Researcher: The surface this antibody Fv covers is a patch of loops and strands on the molybdopterin synthase sulfur carrier subunit from a Verrucomicrobiota bacterium.

The target is: MTVRAEFYSRLKEIVGASTLEIALPDKATVSDLIQQLLSEYPKLRDFQNSMLFGIGVEFVEKKHTLRDGNVIAIMPPVQGG

The starting design is: VH: EVQLQQSGPELVQPGASVKISCKTSGYDFIYISIHWVKQSHGKSLEWIGGIIDLLDITSYKQSFKDKATLTVDKSSSTAYMELNSLTSEDSAVYYCATRRFRYWGQGTLVTVSA VL: DILLTQSPAILSVSPGERVSFSCRASQSVPGNLHWFQQRINGSPRLLIEYEDQLKSGIPSRFSGSGSGTDFTLTINSVESEDIADYYCQQRQEEPFTFGSGTKLEIK

In silico complex, binder last:
């Protein structure tokens, strides 16, 4: 299946793009997507435990099962100070 | 701790509109996804829609697209749902909830008079 | 839309008994099935997220299990404070949907 990752804020600079099309096995999870991205963009490891993931109007956890054509917003945490 | 405080009960006439507020506290509002849920008397829960203000995303269940309007006021950390053209079928308790439905408001009873 | 069917509508058990709540999805929602408790005059309360992830502060007598379409909430030893309605919810796709609920009564 194919999903579209949309990167926000600092994550765009790390990846070098605002969006990527990612091929994944059927029934892959958000966790599987992140592991694939970490293998290609190791600097994302600084955010791997703090990134937020949005699909539609909801934030999803890493266990969320993806489907073909999903658009995943990938965001860094918002931190004050 | 996270709290969602909803506006009080509404008794309204058919054809009127009502605007329910949901004030959040104890949580970073920027990353809160706010959902709205309808519960008719003694019945199951029905998702109306949700809003993520930071991402400028609002989504509605199709049956509510012409009934409900969801908005957010960041300065007061308050989400709103406006219901228009009310009928007796809109009489229900309405809840707001945070992302992943982790925290819920106390509910707002809307009664549309016959 | 994904329909969630809960059965039975009412469960009536004695204190200390094990009870199971059934939720069946009309389409596969692999692991994306969540459970809520609603006591009389109360708001819904999230018990279990993602099929089997017990939320902080929820007693360990609650557990969840399932497949892509058939899900179970279990209370290992029912206590009087567990008198409530129980709902399943899917968030695999919009619109998010809830089951019709199962009322738990204590004899």

Modeller: Numbering runs sequentially along each chain, and residues without a heavy-chain or light-chain label are the target's. All structures and binding effects here are computed, with none tested experimentally.

Researcher: Heavy-chain R99 rests against F59, while light-chain P30 touches T65 and hydrogen-bonds to it through the backbone. Is heavy-chain R99E + light-chain P30S predicted to improve binding?

Modeller: No, it is a large regression. The glutamate still meets F59, but the serine only grazes T65, and backbone bonds to T65, R67 and P76 disappear. Added negative charge near E58 and E61 could hurt, as could losing proline's rigidity.

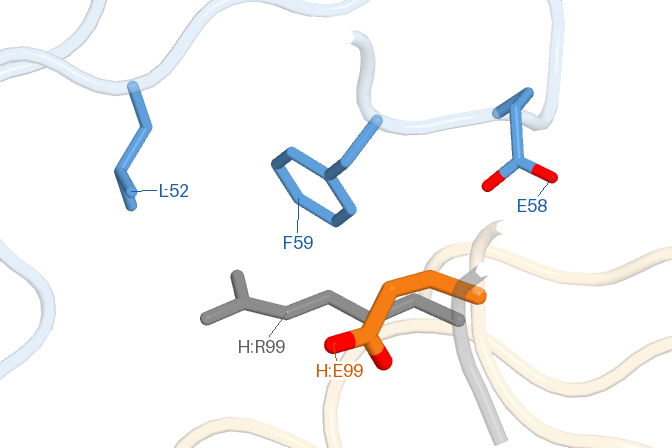
Heavy-chain R99E beside L52, E58 and F59, with the old side chain gray, the new one orange and target residues blue. These views use one predicted model apiece and draw its polar contacts as dashes; the description keeps to bonds found in a majority of the models.

Researcher: Heavy-chain L54, in CDR-H2, has no stable target contact. How does L54I affect the computed favourability of binding?

Modeller: It is essentially unaffected. Isoleucine makes no lasting contact either, so the starting design stays.

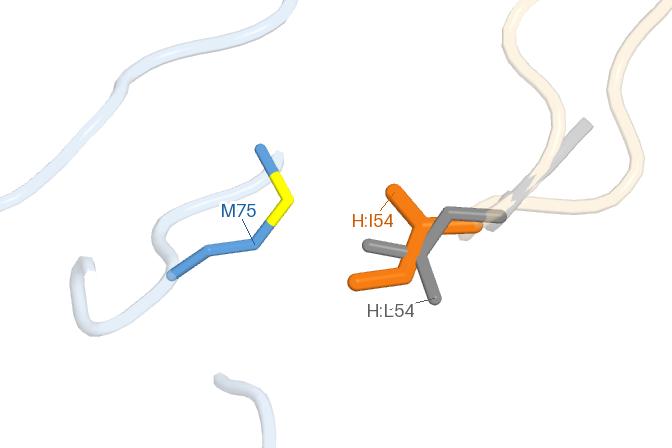
Heavy-chain L54I with M75.

Researcher: Heavy-chain S33 sits against F59. Is the predicted effect of S33A positive, negative or null?

Modeller: Null, so serine stays. Alanine touches E58 and F59, while heavy-chain Y31 and R99 lose F59. The hydroxyl seems dispensable here.

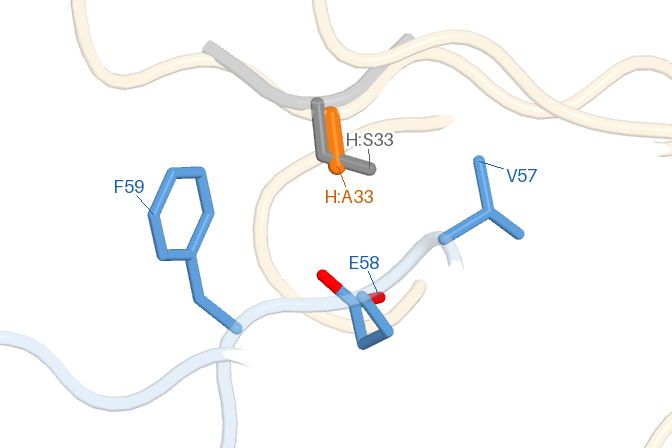
Heavy-chain S33A with V57, E58 and F59.

Researcher: Heavy-chain I57, in CDR-H2, leans on V57. After I57R, how well is the design expected to bind?

Modeller: Probably better than before, and it becomes the running best. Arginine forms a salt bridge with E6 and a hydrogen bond to the G56 backbone, while heavy-chain L54 and L55 gain M75 and A73, respectively. Its long, positive side chain apparently reaches polar partners that isoleucine cannot use.

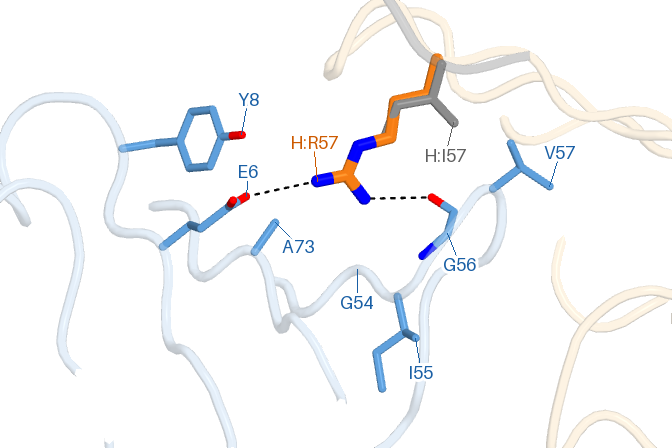
Heavy-chain I57R with E6, G56 and V57.

Researcher: Heavy-chain I32 only brushes F59, and light-chain Q53 lies against K63. Tell me whether heavy-chain I32L + light-chain Q53E leaves predicted binding better or worse than the running best.

Modeller: Better, and both carry forward. Leucine remains marginal, while glutamate forms a salt bridge with K63, although light-chain R91 loses its bridge to E58. The new charge pair is a plausible cause, but neither mutation is tried alone.

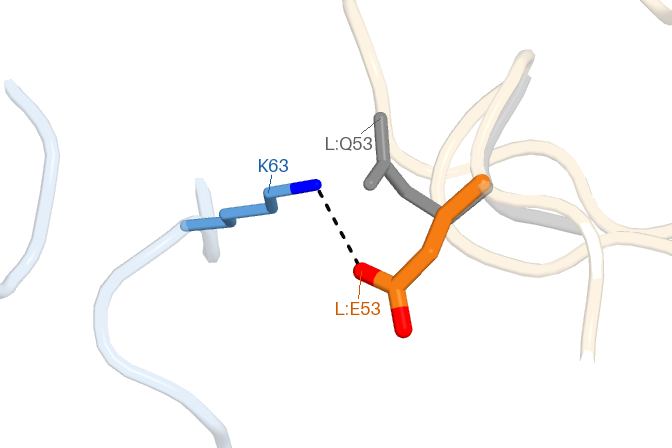
Light-chain Q53E with K63.

Researcher: Heavy-chain R57 now holds E6 and the G56 backbone. How's modelled binding affected by R57Y?

Modeller: Negatively, so arginine stays. Tyrosine lies against G56 and V57 but makes neither polar bond. Like isoleucine, it suggests that packing alone is worth less here.

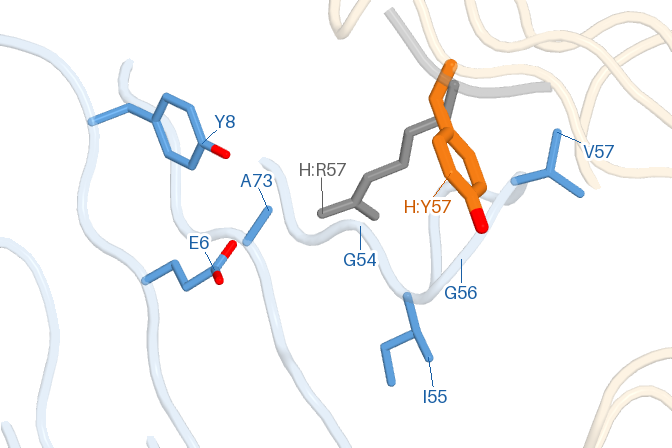
Heavy-chain R57Y with E6, G56 and V57.

Researcher: Light-chain S28 hydrogen-bonds to R67 through its backbone. Does S28Q improve predicted binding?

Modeller: No, it is neither better nor worse, and is not kept. Glutamine has no persistent contact, so that bond probably contributes little.

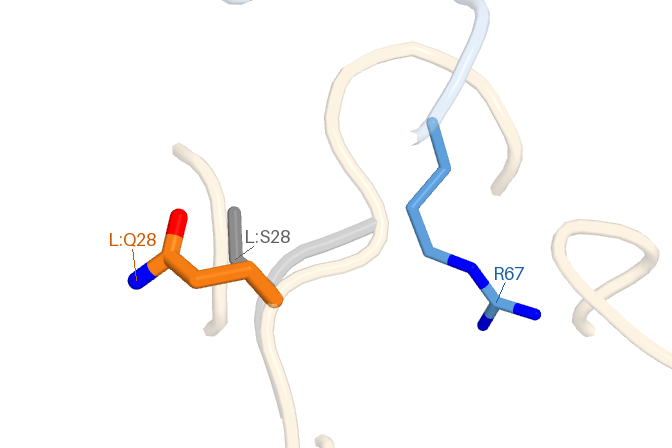
Light-chain S28Q with R67.

Researcher: Light-chain N32 hydrogen-bonds to H64, and light-chain E94 to the V57 backbone. What does N32F + E94D do to the computed favourability of binding?

Modeller: It goes down, and the pair is dropped. Phenylalanine touches H64 without a hydrogen bond, and the shorter aspartate loses V57, as does heavy-chain W47. Either lost bond might be responsible.

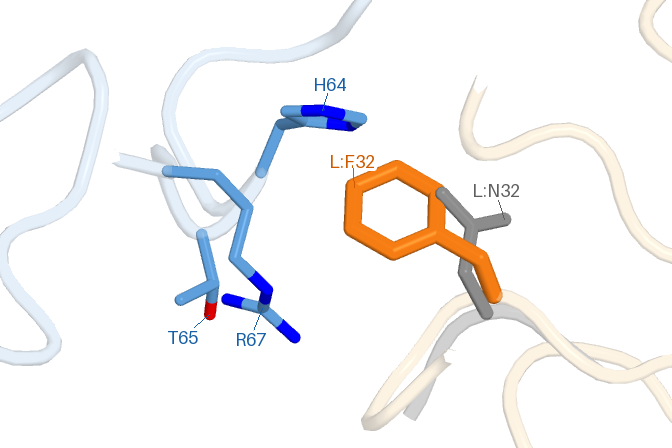
Light-chain N32F with H64, T65 and R67, the old binder laid onto the new pose.

Researcher: Heavy-chain Y31 contacts L52 and V78 and hydrogen-bonds to the V78 backbone. Is the expected effect of Y31L positive, negative or null?

Modeller: Null, and tyrosine stays. Leucine keeps only the packing against V78, but light-chain R91 regains its bridge to E58, which may compensate.

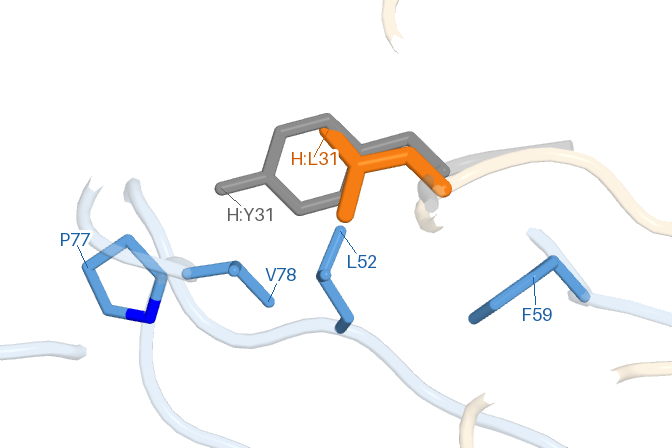
Heavy-chain Y31L with L52, F59 and V78.

Researcher: Heavy-chain I52 contacts V57 and F59. Light-chain Y50 touches E61, K63 and H64 and hydrogen-bonds to the E61 backbone. After heavy-chain I52V + light-chain Y50F, how well should it bind?

Modeller: Probably far less well, so neither is kept. Valine retains both partners, whereas phenylalanine loses the hydrogen bond and H64. The missing hydroxyl is a likely cause, though the smaller valine could also pack more loosely.

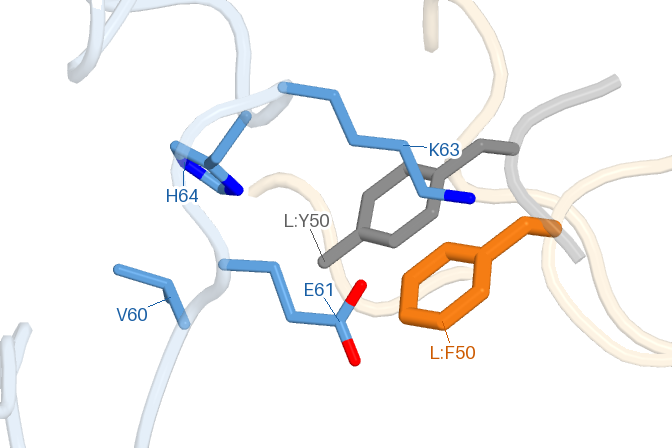
Light-chain Y50F with E61, K63 and H64.

Researcher: Heavy-chain G50 makes only glancing contact with V57. Does G50N leave predicted binding better or worse than the running best?

Modeller: Much worse, so glycine stays. Asparagine touches V57 and bonds to its backbone, but heavy-chain S33 loses a hydrogen bond to E58 and heavy-chain H35 loses V57. The added side chain probably crowds this loop and disturbs its neighbours.

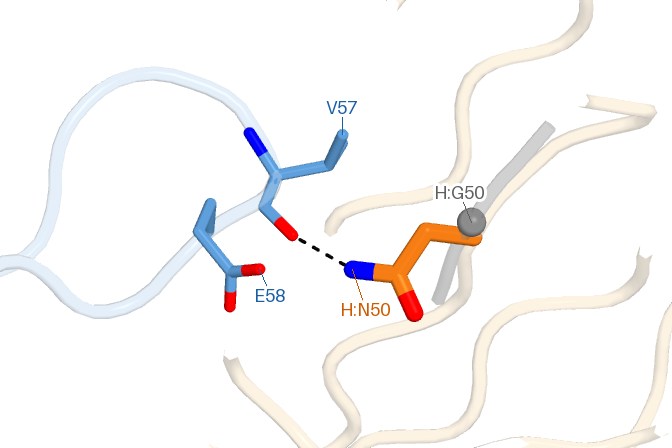
Heavy-chain G50N with V57 and E58.

Researcher: In the running best, heavy-chain L54 reaches F59, M75 and V78. How's modelled binding affected by L54I in this setting?

Modeller: It isn't, really, and leucine stays. Isoleucine keeps F59 and M75 but loses V78. Either hydrophobic shape seems adequate.

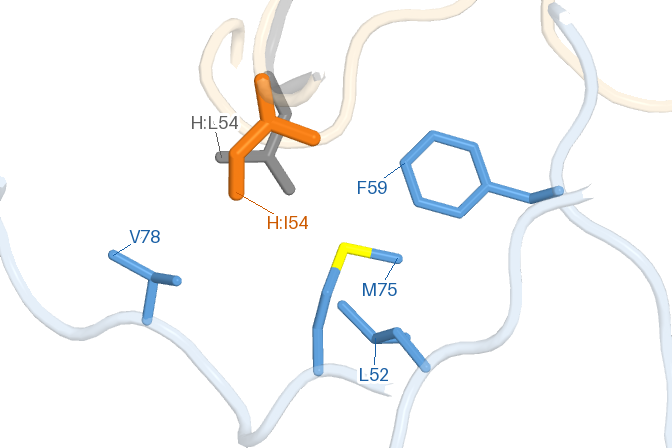
Heavy-chain L54I with F59, M75 and V78.

Researcher: Heavy-chain R99, in CDR-H3, still rests against F59. Is R99Q a predicted improvement?

Modeller: Yes, and it becomes the running best. Glutamine keeps F59, light-chain R91 regains E58, and light-chain Y50 trades some packing for a hydrogen bond to E61. Light-chain E49 also ends up near the like-charged E61, so the contacts give no clean explanation. A neutral residue may suit this spot, though the earlier glutamate variant is confounded by its second mutation.

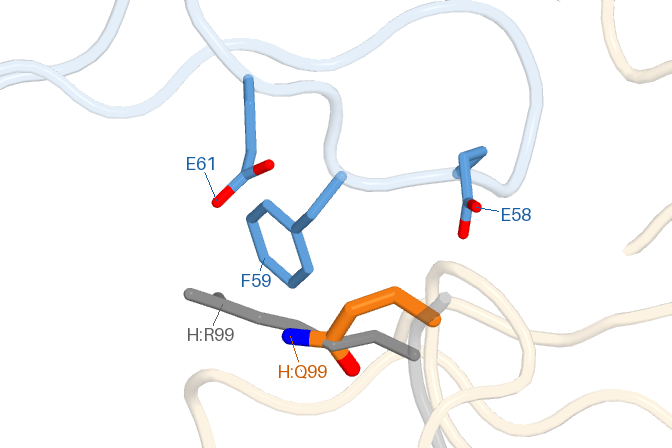
Heavy-chain R99Q with E58, F59 and E61.

Researcher: Light-chain Q92 bonds to the T65 backbone and lies against R67. How does Q92D affect the computed favourability of binding?

Modeller: It is about unchanged, so glutamine stays. Aspartate gains a salt bridge with R67 but gives up the backbone bond, apparently an even trade.

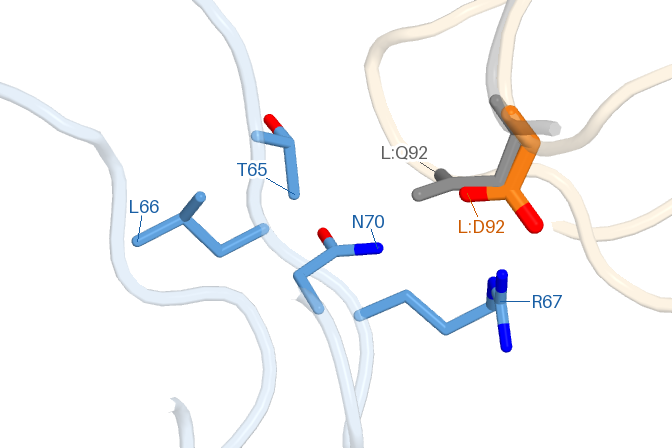
Light-chain Q92D with T65 and R67.

Researcher: Heavy-chain I30 touches V78, and light-chain E94 bonds to the V57 backbone. Is the predicted effect of heavy-chain I30Y + light-chain E94D positive, negative or null?

Modeller: Negative, and both are dropped. Tyrosine keeps V78, but aspartate scarcely reaches V57, and heavy-chain W47 again loses it. Both variants containing E94D fare worse, which suggests that glutamate's length matters without isolating it.

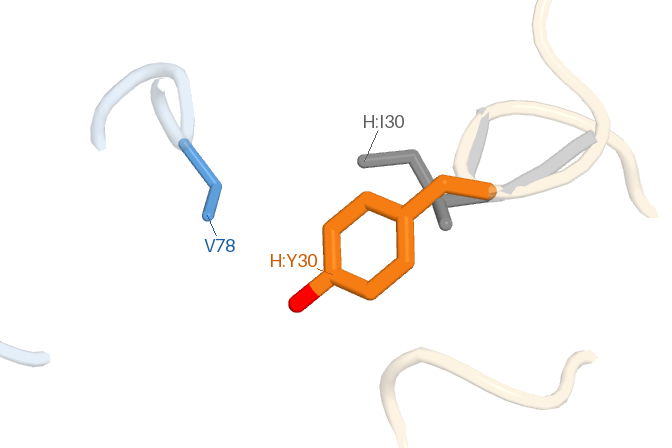
Heavy-chain I30Y with V78.

Researcher: Heavy-chain R100 forms a salt bridge with E61 and bonds through its backbone to E58, which light-chain R91 also bridges. After heavy-chain R100Q + light-chain R91I, how well should it bind?

Modeller: Probably about as well as before, so the running best stands. Both bridges go, and isoleucine just skims H64. However, glutamine keeps the E58 bond and adds one to the F59 backbone, while heavy-chain R102 takes over the bridge to E61, perhaps offsetting the losses.

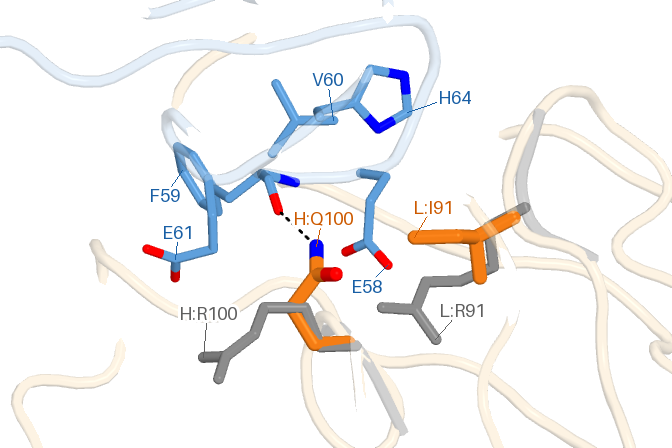
Heavy-chain R100Q + light-chain R91I with E58, F59, E61 and H64.

Researcher: Which design is best overall?

Modeller: The one with heavy-chain I32L + I57R + R99Q and light-chain Q53E. It is predicted to bind far better than the start, with a confidently modelled interface.

Its sequence is: VH: EVQLQQSGPELVQPGASVKISCKTSGYDFIYLSIHWVKQSHGKSLEWIGGIIDLLDRTSYKQSFKDKATLTVDKSSSTAYMELNSLTSEDSAVYYCATQRFRYWGQGTLVTVSA VL: DILLTQSPAILSVSPGERVSFSCRASQSVPGNLHWFQQRINGSPRLLIEYEDELKSGIPSRFSGSGSGTDFTLTINSVESEDIADYYCQQRQEEPFTFGSGTKLEIK

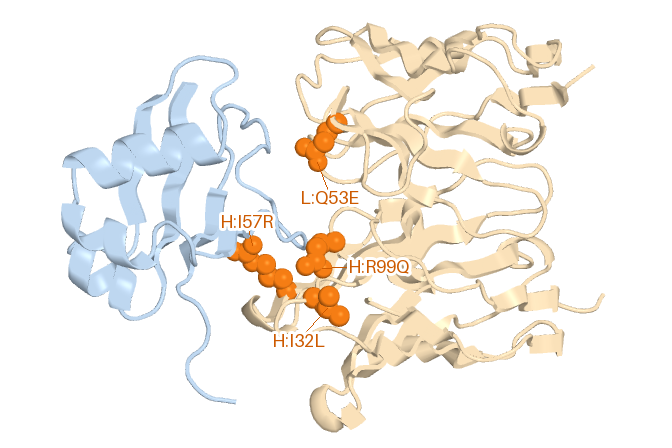
The final complex, with the target pale blue, the binder pale orange and side chains that differ from the start as orange spheres.

Researcher: What does this target want from a binder?

Modeller: The predictions favour hydrophobic cover over V57, F59, M75 and V78, supplied largely by heavy-chain Y31, W47, I52, L54 and L55, with some latitude at positions 31 and 54. Around that, they favour arginine at heavy-chain 57 for E6 and G56, neutral glutamine at heavy-chain 99 beside F59, and probably glutamate at light-chain 53 for K63. E58 and E61 have polar or positive partners throughout, though the two arginines can be replaced together.

They argue against enlarging heavy-chain G50 to asparagine or settling for packing alone at heavy-chain 57. Less certainly, since the evidence comes from paired mutations, they favour keeping light-chain P30 and the hydrogen-bonding side chains of light-chain N32, Y50 and E94, and avoiding an acid at heavy-chain 99.